Q: The target is an archaeal DUF192 domain-containing protein: MLIAALALVGAIPLSERLGGDDGGSGAHEARVTFDLPSGDLRIYCDIADDDFERTKGLMGRSELGDDEGMLFVYGEPRPVTMWMKDTSIPLDIVFISEDMKVIRVYEAPPGTGKPDNELELYPSGQPCLYVVEMNMGLADEHGIGPGTHVEIRT

The starting design is a 64-residue minibinder: MKKLKNYTKEEIENMSEKEINEQIAQYFKDKGLLDEDVDDDPDGFAGNIPPKELLKVLLEKAKK

Computed backbone of the complex, before any changes:
Amino acid sequence: MLIAALALVGAIPLSERLGGDDGGSGAHEARVTFDLPSGDLRIYCDIADDDFERTKGLMGRSELGDDEGMLFVYGEPRPVTMWMKDTSIPLDIVFISEDMKVIRVYEAPPGTGKPDNELELYPSGQPCLYVVEMNMGLADEHGIGPGTHVEIRT
Amino acid sequence: MKKLKNYTKEEIENMSEKEINEQIAQYFKDKGLLDEDVDDDPDGFAGNIPPKELLKVLLEKAKK
């Protein structure tokens, strides 16, 4: 395995280096794995881990691959409320506890073109540590719901 | 604690983070959307919504 050293020295793009999970949709910051009896679902996520990135989320994006998403990181468990402000991609909003289990899933239609007071609010209902946003319908299709085990690799 | 519907948006602008989080938590508890045993002020509320903006939205919903 030469790639880490060659990527730094030999001008090999980091995305071409060999490694365990480079079969995803390109260079993403995190891999979220939902552990399912039917087989694992892996979502390759950009990370939102400060106030600016979390507020922005997936705003301005017109598409999202079915193996892509966004991982919101809060650092400590706390109640979370999400909305779809300026977000045109229909999303599943998946709330994850500090025990790495799914708490709750919402299907969230696009929120573009709505004033803030008309946006639907999606509260976690209990403290959570992460939120995953992915294309709407994936959770139902794969049987992701309360109690699903999650692994996050960063 | 003053009921949320009795605030103005200007008053919300001047609220402390703690007061904002307490009002948000109480709103969701009253709606059955937050477990009652969650501390009103453990580490605050989070999300993709700035807390003051969230509370202003909740104010408008509470006035309906």
């Amino acid at each position: 395995m030469l790639i880490a050293a060659l990527a730094l020295v030999g001008a090999i793009p980091l995305s071409e280096r060999l490694g365990g999970d480079d079969g995803g949709s390109g260079a993403h910051e995190a891999r979220v794995t939902f552990d399912l009896p039917s087989g694992d679902l892996r979502i390759y996520c950009d990370i939102a881990d400060d106030d600016f990135e979390r507020t922005k989320g997936l705003m301005g994006r017109s598409e999202l691959g079915d193996d892509e998403g966004m991982l919101f990181v809060y650092g400590e468990p706390r109640p979370v409320t999400m909305w779809m402000k300026d977000t045109s991609i229909p999303l599943d909003i998946v709330f994850i506890s500090e025990d790495m289990k799914v708490i709750r899933v919402y299907e969230a239609p696009p929120g573009t073109g709505k004033p803030d007071n008309e946006l639907e609010l999606y509260p976690s209902g209990q403290p959570c540590l992460y939120v995953v946003e992915m294309n709407m319908g994936l959770a139902d299709e794969h049987g992701i719901g309360p109690g699903t085990h999650v692994e996050i690799r960063t | 604690m003053k009921k949320l519907k009795n605030y103005t948006k200007e008053e919300i602008e001047n609220m402390s983070e703690k007061e904002i989080n307490e009002q948000i938590a109480q709103y969701f508890k009253d709606k059955g959307l937050l477990d009652e045993d969650v501390d009103d002020d453990p580490d605050g509320f989070a999300g993709n919504i700035p807390p003051k903006e969230l509370l202003k939205v909740l104010l408008e919903k509470a006035k309906k």

Where do they meet?

A: Mostly along target loops, from Arg78 to Trp83 and from Leu121 to Pro127. A long binder loop runs beside the first stretch, while the binder's third helix reaches target Asp116, Asn117 and Leu121. However plausible, the structures and binding effects here are computed rather than measured.

Q: Does a candidate with the binder replacements Phe45Tyr and Ala46Gly match, exceed or fall short of the starting design's binding?

A: It is predicted to exceed it and becomes the running best, the basis for the next candidate. Either aromatic ring at loop position 45 rests on target Pro79. Gly46 gives up alanine's packing against target Tyr74 and Arg78 and its backbone hydrogen bonds with Pro79 and Thr81, so the contacts do not explain the gain.

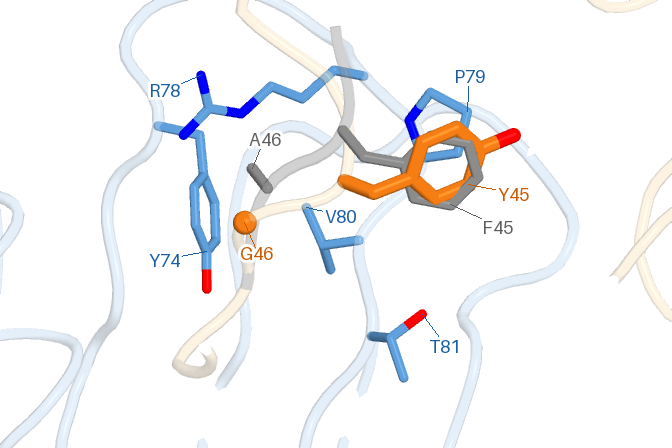
Phe45Tyr and Ala46Gly, with old side chains gray, new ones orange, and target residues including Pro79 and Thr81 blue. Each close-up shows one of several predicted models, with close polar atoms joined by dashes; only those that persist from model to model count as bonds in the text.

Q: How do Asp41Lys and Leu54Met affect recognition of the target?

A: Predicted recognition suffers. Loop residue 41 loses its faint contact with target Pro77 and Arg78. In the third helix, methionine keeps leucine's contact with target Thr81 but loses Leu121. Branched leucine may fit better, though either replacement could be responsible.

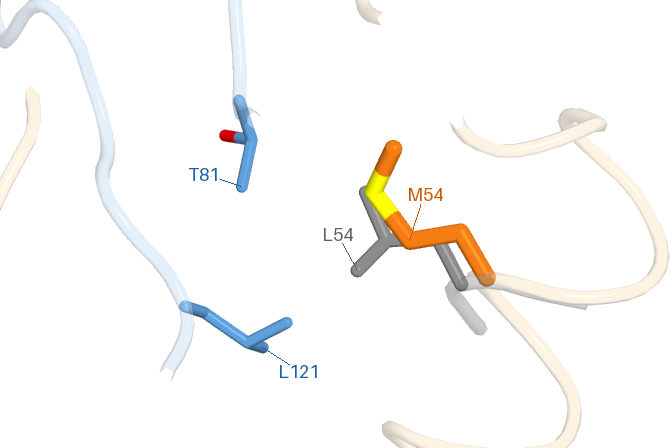
Leu54Met beside target Thr81 and Leu121.

Q: Is binding diminished with Gly47Glu and Ile49Ala?

A: Yes, greatly in the prediction, which finds no reliable bound arrangement. In the running best, the loop's Gly47 backbone hydrogen-bonds to target Tyr74, and Ile49 lies against target Thr81, Met82 and Trp83. Glutamate may crowd the loop, while alanine offers much less hydrophobic surface.

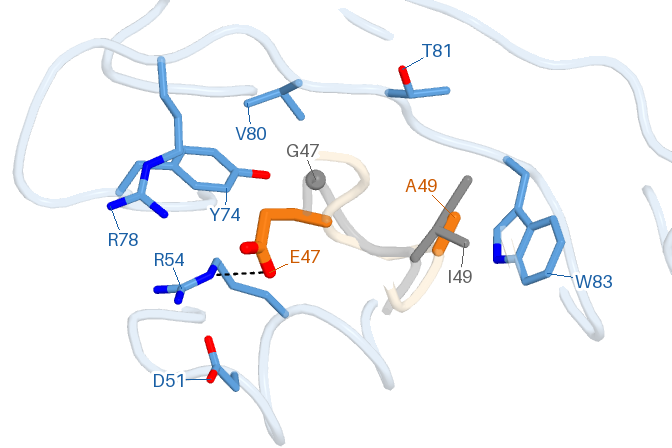
Gly47Glu and Ile49Ala near target Tyr74, Thr81 and Trp83.

Q: Could Leu34Asn and Gly47Pro cost the binder some grip?

A: Yes, the modelled grip loosens sharply, and the binder's placement becomes uncertain. The loop's Leu34 normally covers target Pro79 and Gly125, a patch that polar asparagine probably suits poorly. Proline restricts the backbone and removes its amide hydrogen where Gly47 meets target Tyr74.

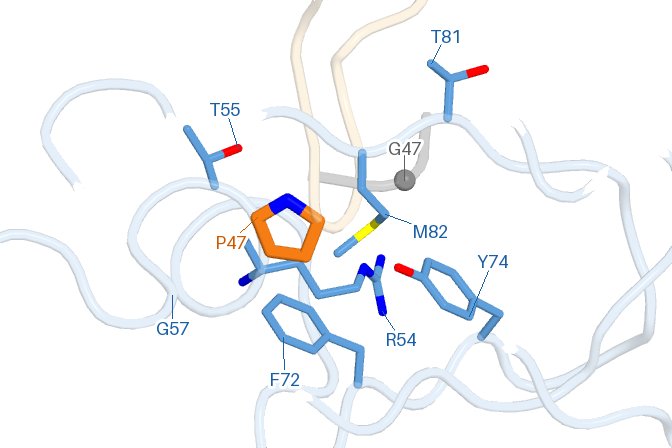
Gly47Pro laid onto the earlier design's pose, near target Phe72, Tyr74 and Met82.

Q: Is a candidate with Tyr45Gly and Lys61Arg predicted to improve on the running best?

A: Yes, and both replacements carry forward. In the third helix, Arg61 keeps lysine's packing against target Leu121 and adds a hydrogen bond to the backbone of target Leu119. That may outweigh losing the ring against target Pro79, which Gly45 only grazes, but the two effects cannot be separated.

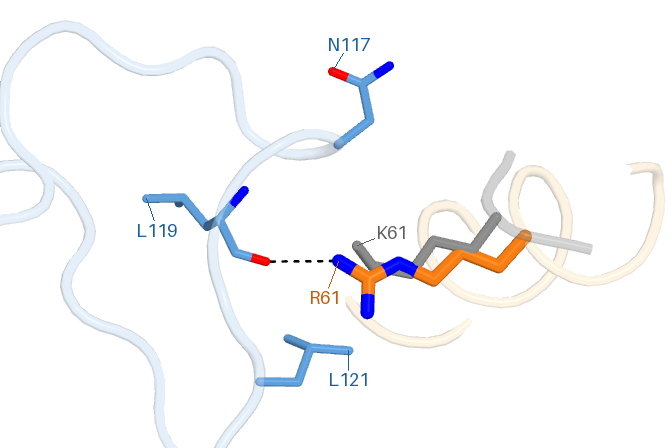
Lys61Arg beside target Asn117, Leu119 and Leu121.

Q: If the binder carries Phe28Asn and Ile49Tyr, does binding get stronger?

A: No, it is expected to weaken greatly, with no dependable complex. Phe28, in the second helix, ordinarily sits against target Thr81 and Pro123. Asparagine removes that aromatic surface, and tyrosine may be too bulky for Ile49's place beside target Trp83.

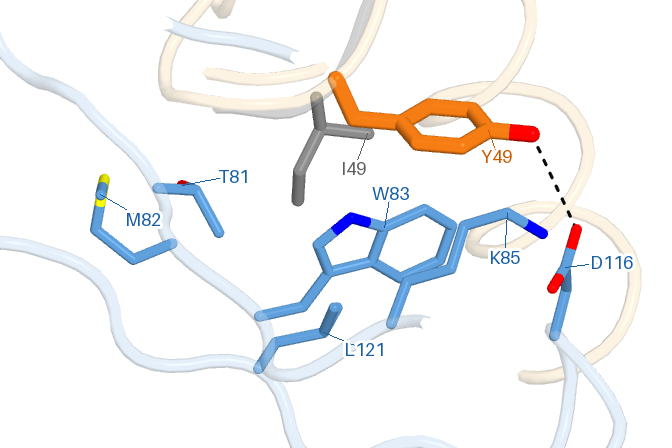
Ile49Tyr near target Thr81, Met82 and Trp83.

Q: Do Gly45Tyr and Gly46Ala match, exceed or fall short of the running best?

A: Predicted binding falls short. Where the glycines make only light contact, Tyr45 packs against target Pro79 and hydrogen-bonds to Thr81, while Ala46 regains its starting packing and backbone bonds. These added contacts leave the decline unexplained.

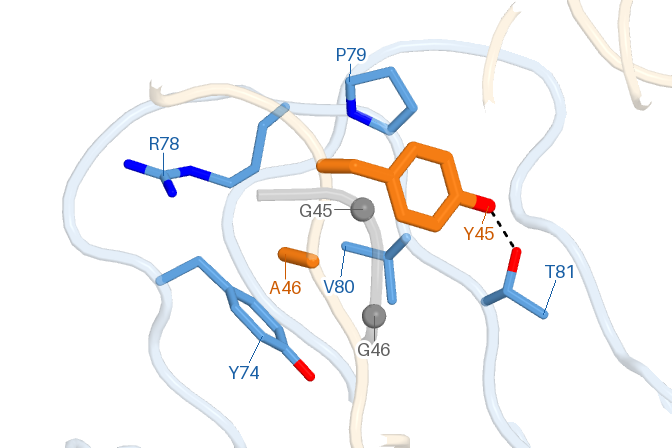
Gly45Tyr and Gly46Ala beside target Tyr74, Pro79 and Thr81.

Q: What do Val57Ala and Leu58Ala do to recognition?

A: Computed recognition suffers badly. In the third helix, Val57 rests against target Asp116 and Asn117, whereas alanine scarcely reaches Asp116. Position 58 loses its light touch on target Leu121. Shortening both side chains probably leaves the helix less well seated.

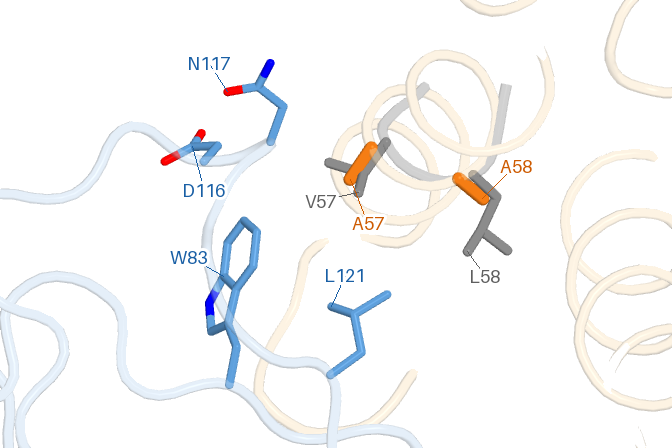
Val57Ala and Leu58Ala near target Asp116, Asn117 and Leu121.

Q: Do Ile49Tyr and Arg61Phe diminish binding?

A: Yes, predicted binding drops steeply, with no trustworthy placement. Phenylalanine's side chain cannot supply arginine's hydrogen bond to target Leu119. Both candidates with Tyr49 fare poorly, suggesting that the surface around target Met82 prefers isoleucine, though neither isolates that replacement.

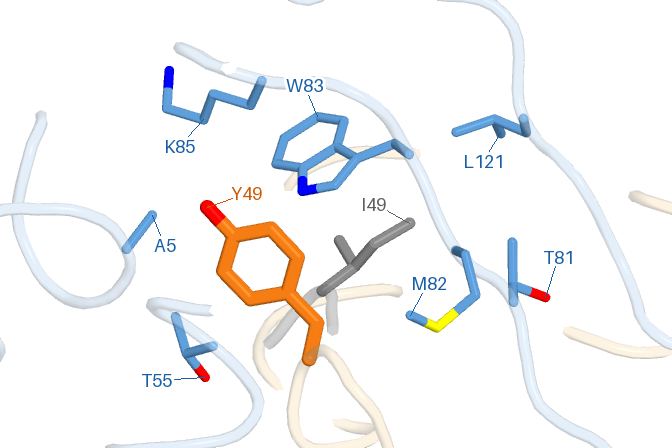
Ile49Tyr with target Met82, Trp83 and Leu121.

Q: Might Leu58Phe and Glu60Lys loosen the grip?

A: Yes, severely in the model, leaving no clear bound position. In the running best, Leu58 brushes target Leu121 and Glu60 hydrogen-bonds to target Asn117. Lysine reverses the charge and turns a hydrogen-bond acceptor into a donor, while phenylalanine may disturb helix packing.

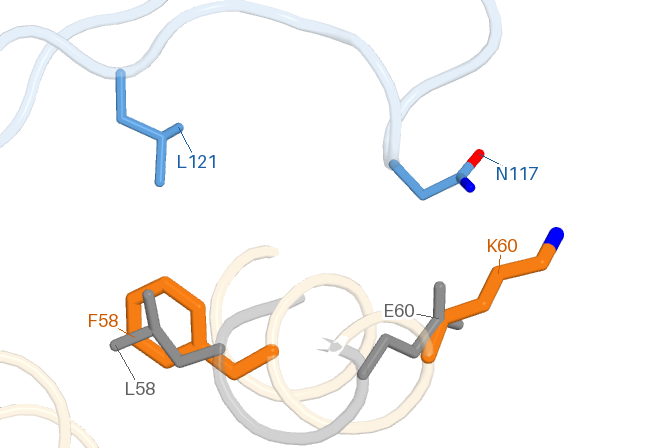
Leu58Phe and Glu60Lys near target Asn117 and Leu121.

Q: Are Gly47Ser and Pro50Asp a predicted improvement?

A: No, a large step backward, without a convincing complex. Gly47 normally meets target Tyr74, and Pro50 leans on target Thr55. Glycine permits unusual backbone angles and proline limits motion, so replacing both may reshape the loop.

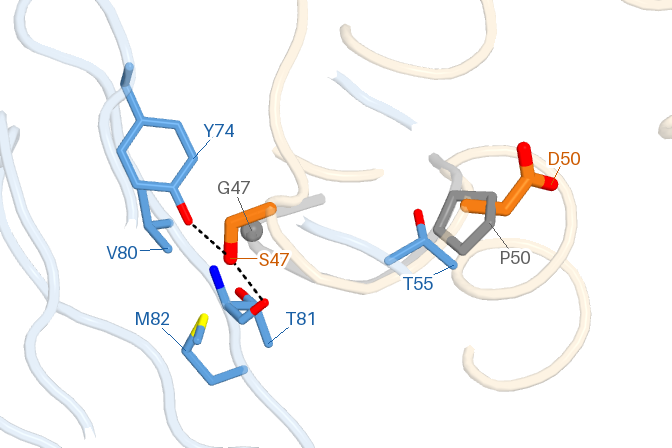
Gly47Ser and Pro50Asp near target Thr55 and Tyr74.

Q: With Leu34Thr and Asn48Glu, does binding strengthen?

A: No, it is predicted to be far weaker, and the docking is uncertain. The loop's Asn48 ordinarily lies against target Met82 and hydrogen-bonds to the backbone of Trp83. Longer, charged glutamate may not reproduce that geometry, and threonine offers target Pro79 less nonpolar surface than leucine.

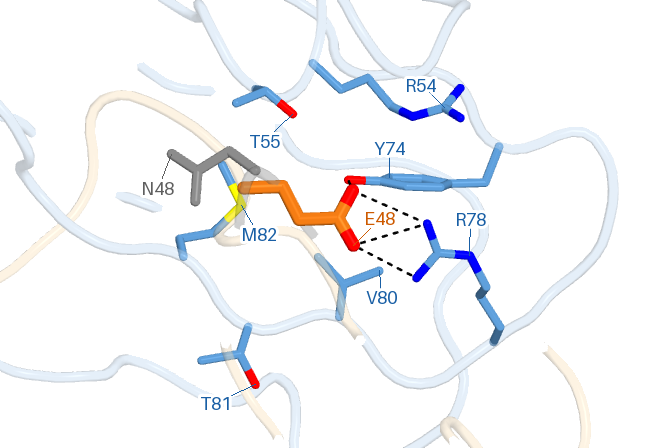
Asn48Glu near target Arg54, Thr81 and Met82.

Q: Does a candidate with Asn48Gln and Glu60Leu match, exceed or fall short of the running best?

A: Its computed binding falls far short, with no reliable fit. Glutamine keeps the amide but adds a carbon, so reach may matter for the bond to target Trp83. However, leucine also lacks the carboxylate that Glu60 offers target Asn117.

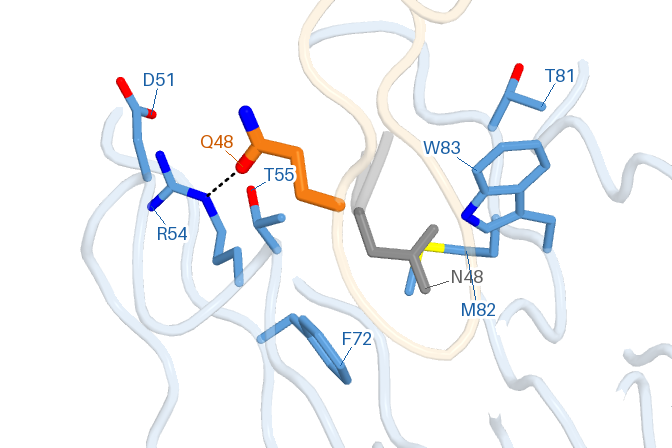
Asn48Gln near target Thr81, Met82 and Trp83.

Q: How does recognition respond to Leu34Thr and Gly44Arg?

A: It is predicted to suffer greatly. Thr34 loses target Pro79 and only skims Gly125. Where the loop's Gly44 hardly meets target Arg78, arginine presses against it, probably bringing repulsion between positive charges. The binder's Val38 also loses target Pro79, and Gly47 its bond to target Tyr74.

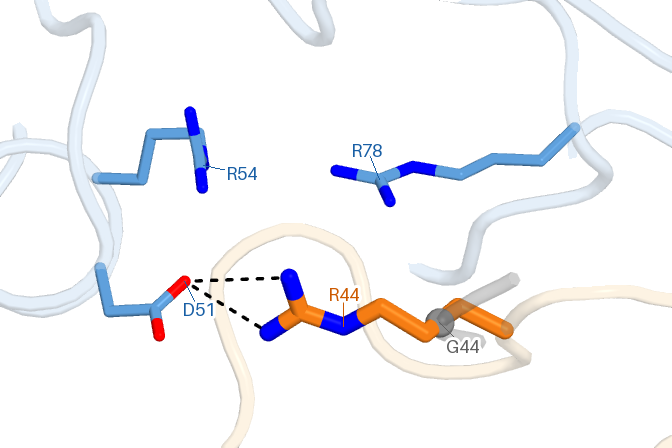
Gly44Arg with target Asp51, Arg54 and Arg78.

Q: Is binding reduced by Leu58Met and Arg61Trp?

A: Yes, the predicted reduction is large. Met58 loses leucine's slight contact with target Leu121. Trp61 packs against target Asn117 and Leu121, but bonds to the backbone of Asn117 instead of Leu119. The rigid ring may suit this spot poorly, though the contacts hardly explain so large a drop.

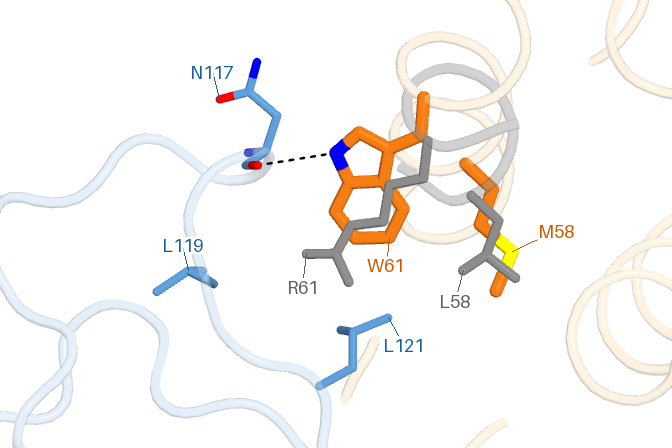
Leu58Met and Arg61Trp near target Asn117, Leu119 and Leu121.

Q: Could Ile12Val and Arg61Lys cost any grip?

A: No, the modelled grip stays about the same, and the running best is kept. Position 12, in the first helix, has no lasting target contact either way. Lys61 loses the bond to target Leu119 and only grazes Asn117 and Leu121, suggesting that this bond is dispensable.

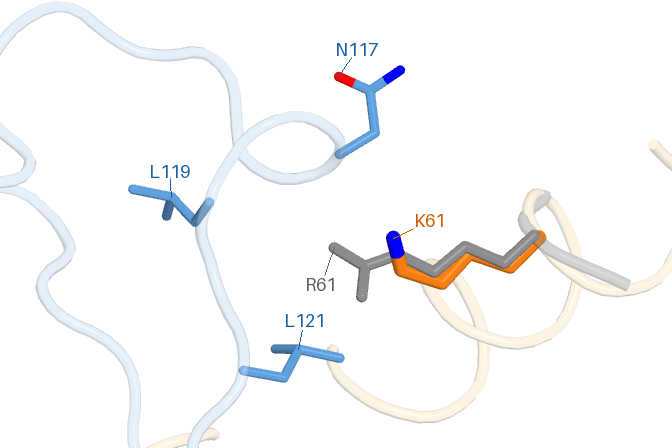
Arg61Lys beside target Asn117, Leu119 and Leu121.

Q: Do the predictions make Ala25Met with Gly45Tyr an improvement?

A: Yes, this candidate becomes the running best. From the second helix, Met25 just reaches target Pro79, which alanine does not. Tyr45 turns glycine's light contacts into packing against target Pro79, Val80 and Thr81, with a hydrogen bond to Thr81. Backbone bonds also form from Gly46 to target Pro79 and Thr81, and from Asp35 to target Gly125. Since Gly45Tyr fares worse when paired with Gly46Ala, its value may depend on its neighbours.

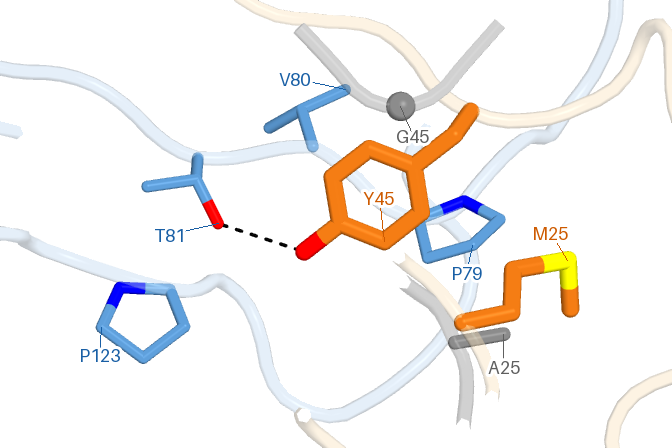
Ala25Met and Gly45Tyr near target Pro79, Val80 and Thr81.

Q: If the binder carries Gly47Leu and Asn48Tyr, does it bind more strongly?

A: No, expected binding is much weaker, with no credible bound arrangement. In the running best, these positions hydrogen-bond to target Tyr74, Thr81 and Trp83. Two bulky side chains probably prevent such a close approach.

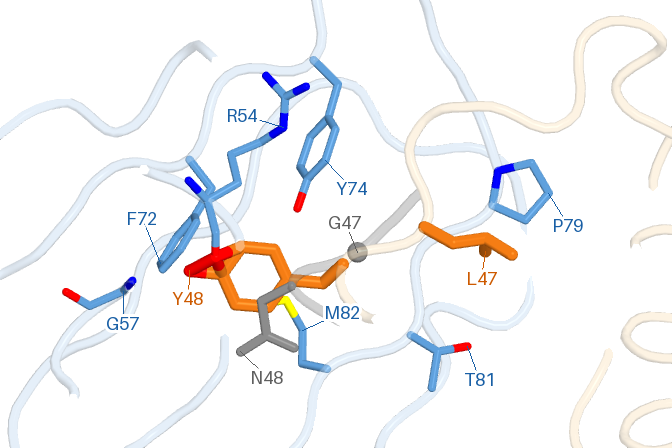
Gly47Leu and Asn48Tyr near target Tyr74, Thr81 and Met82.

Q: Which design is best overall?

A: The one carrying Ala25Met, Phe45Tyr, Ala46Gly and Lys61Arg. It is predicted to bind far better than the start, with a confidently modelled interface: MKKLKNYTKEEIENMSEKEINEQIMQYFKDKGLLDEDVDDDPDGYGGNIPPKELLKVLLERAKK

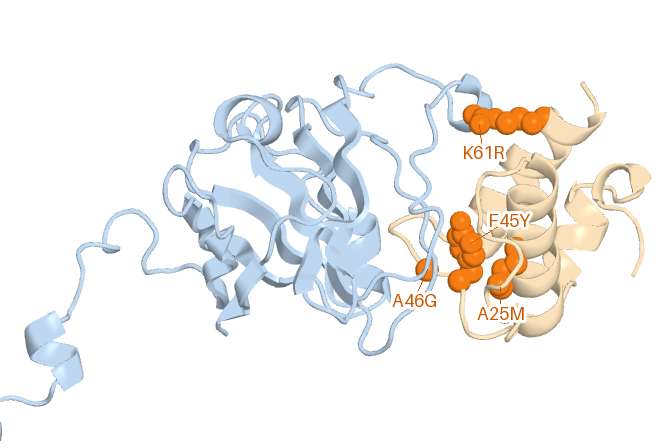
The final complex, with the target pale blue, the binder pale orange, and side chains that differ from the start as orange spheres.

Q: What does this target want from a binder?

A: The predictions favor a loop whose backbone pairs with target Pro79 and Thr81. It carries glycines at 46 and 47, a short amide at 48 for the backbone of target Trp83, branched hydrophobic Ile49, and Pro50. Tyrosine suits 45 alongside Met25 and Gly46, though glycine is tolerated there.

Around that loop, they favor nonpolar side chains: Phe28 on target Pro123, Leu34 on target Pro79, Leu54 on target Leu121, and Val57 with Leu58 along the third helix. Position 61 does best with a long, positive side chain, either arginine or lysine.

They disfavor replacing Gly47, enlarging 48, resizing 49, making 28 or 34 polar, trimming 57 and 58, putting an aromatic ring at 61, and placing positive charge beside target Arg78. Because every candidate pairs two replacements, each single-position preference remains an inference.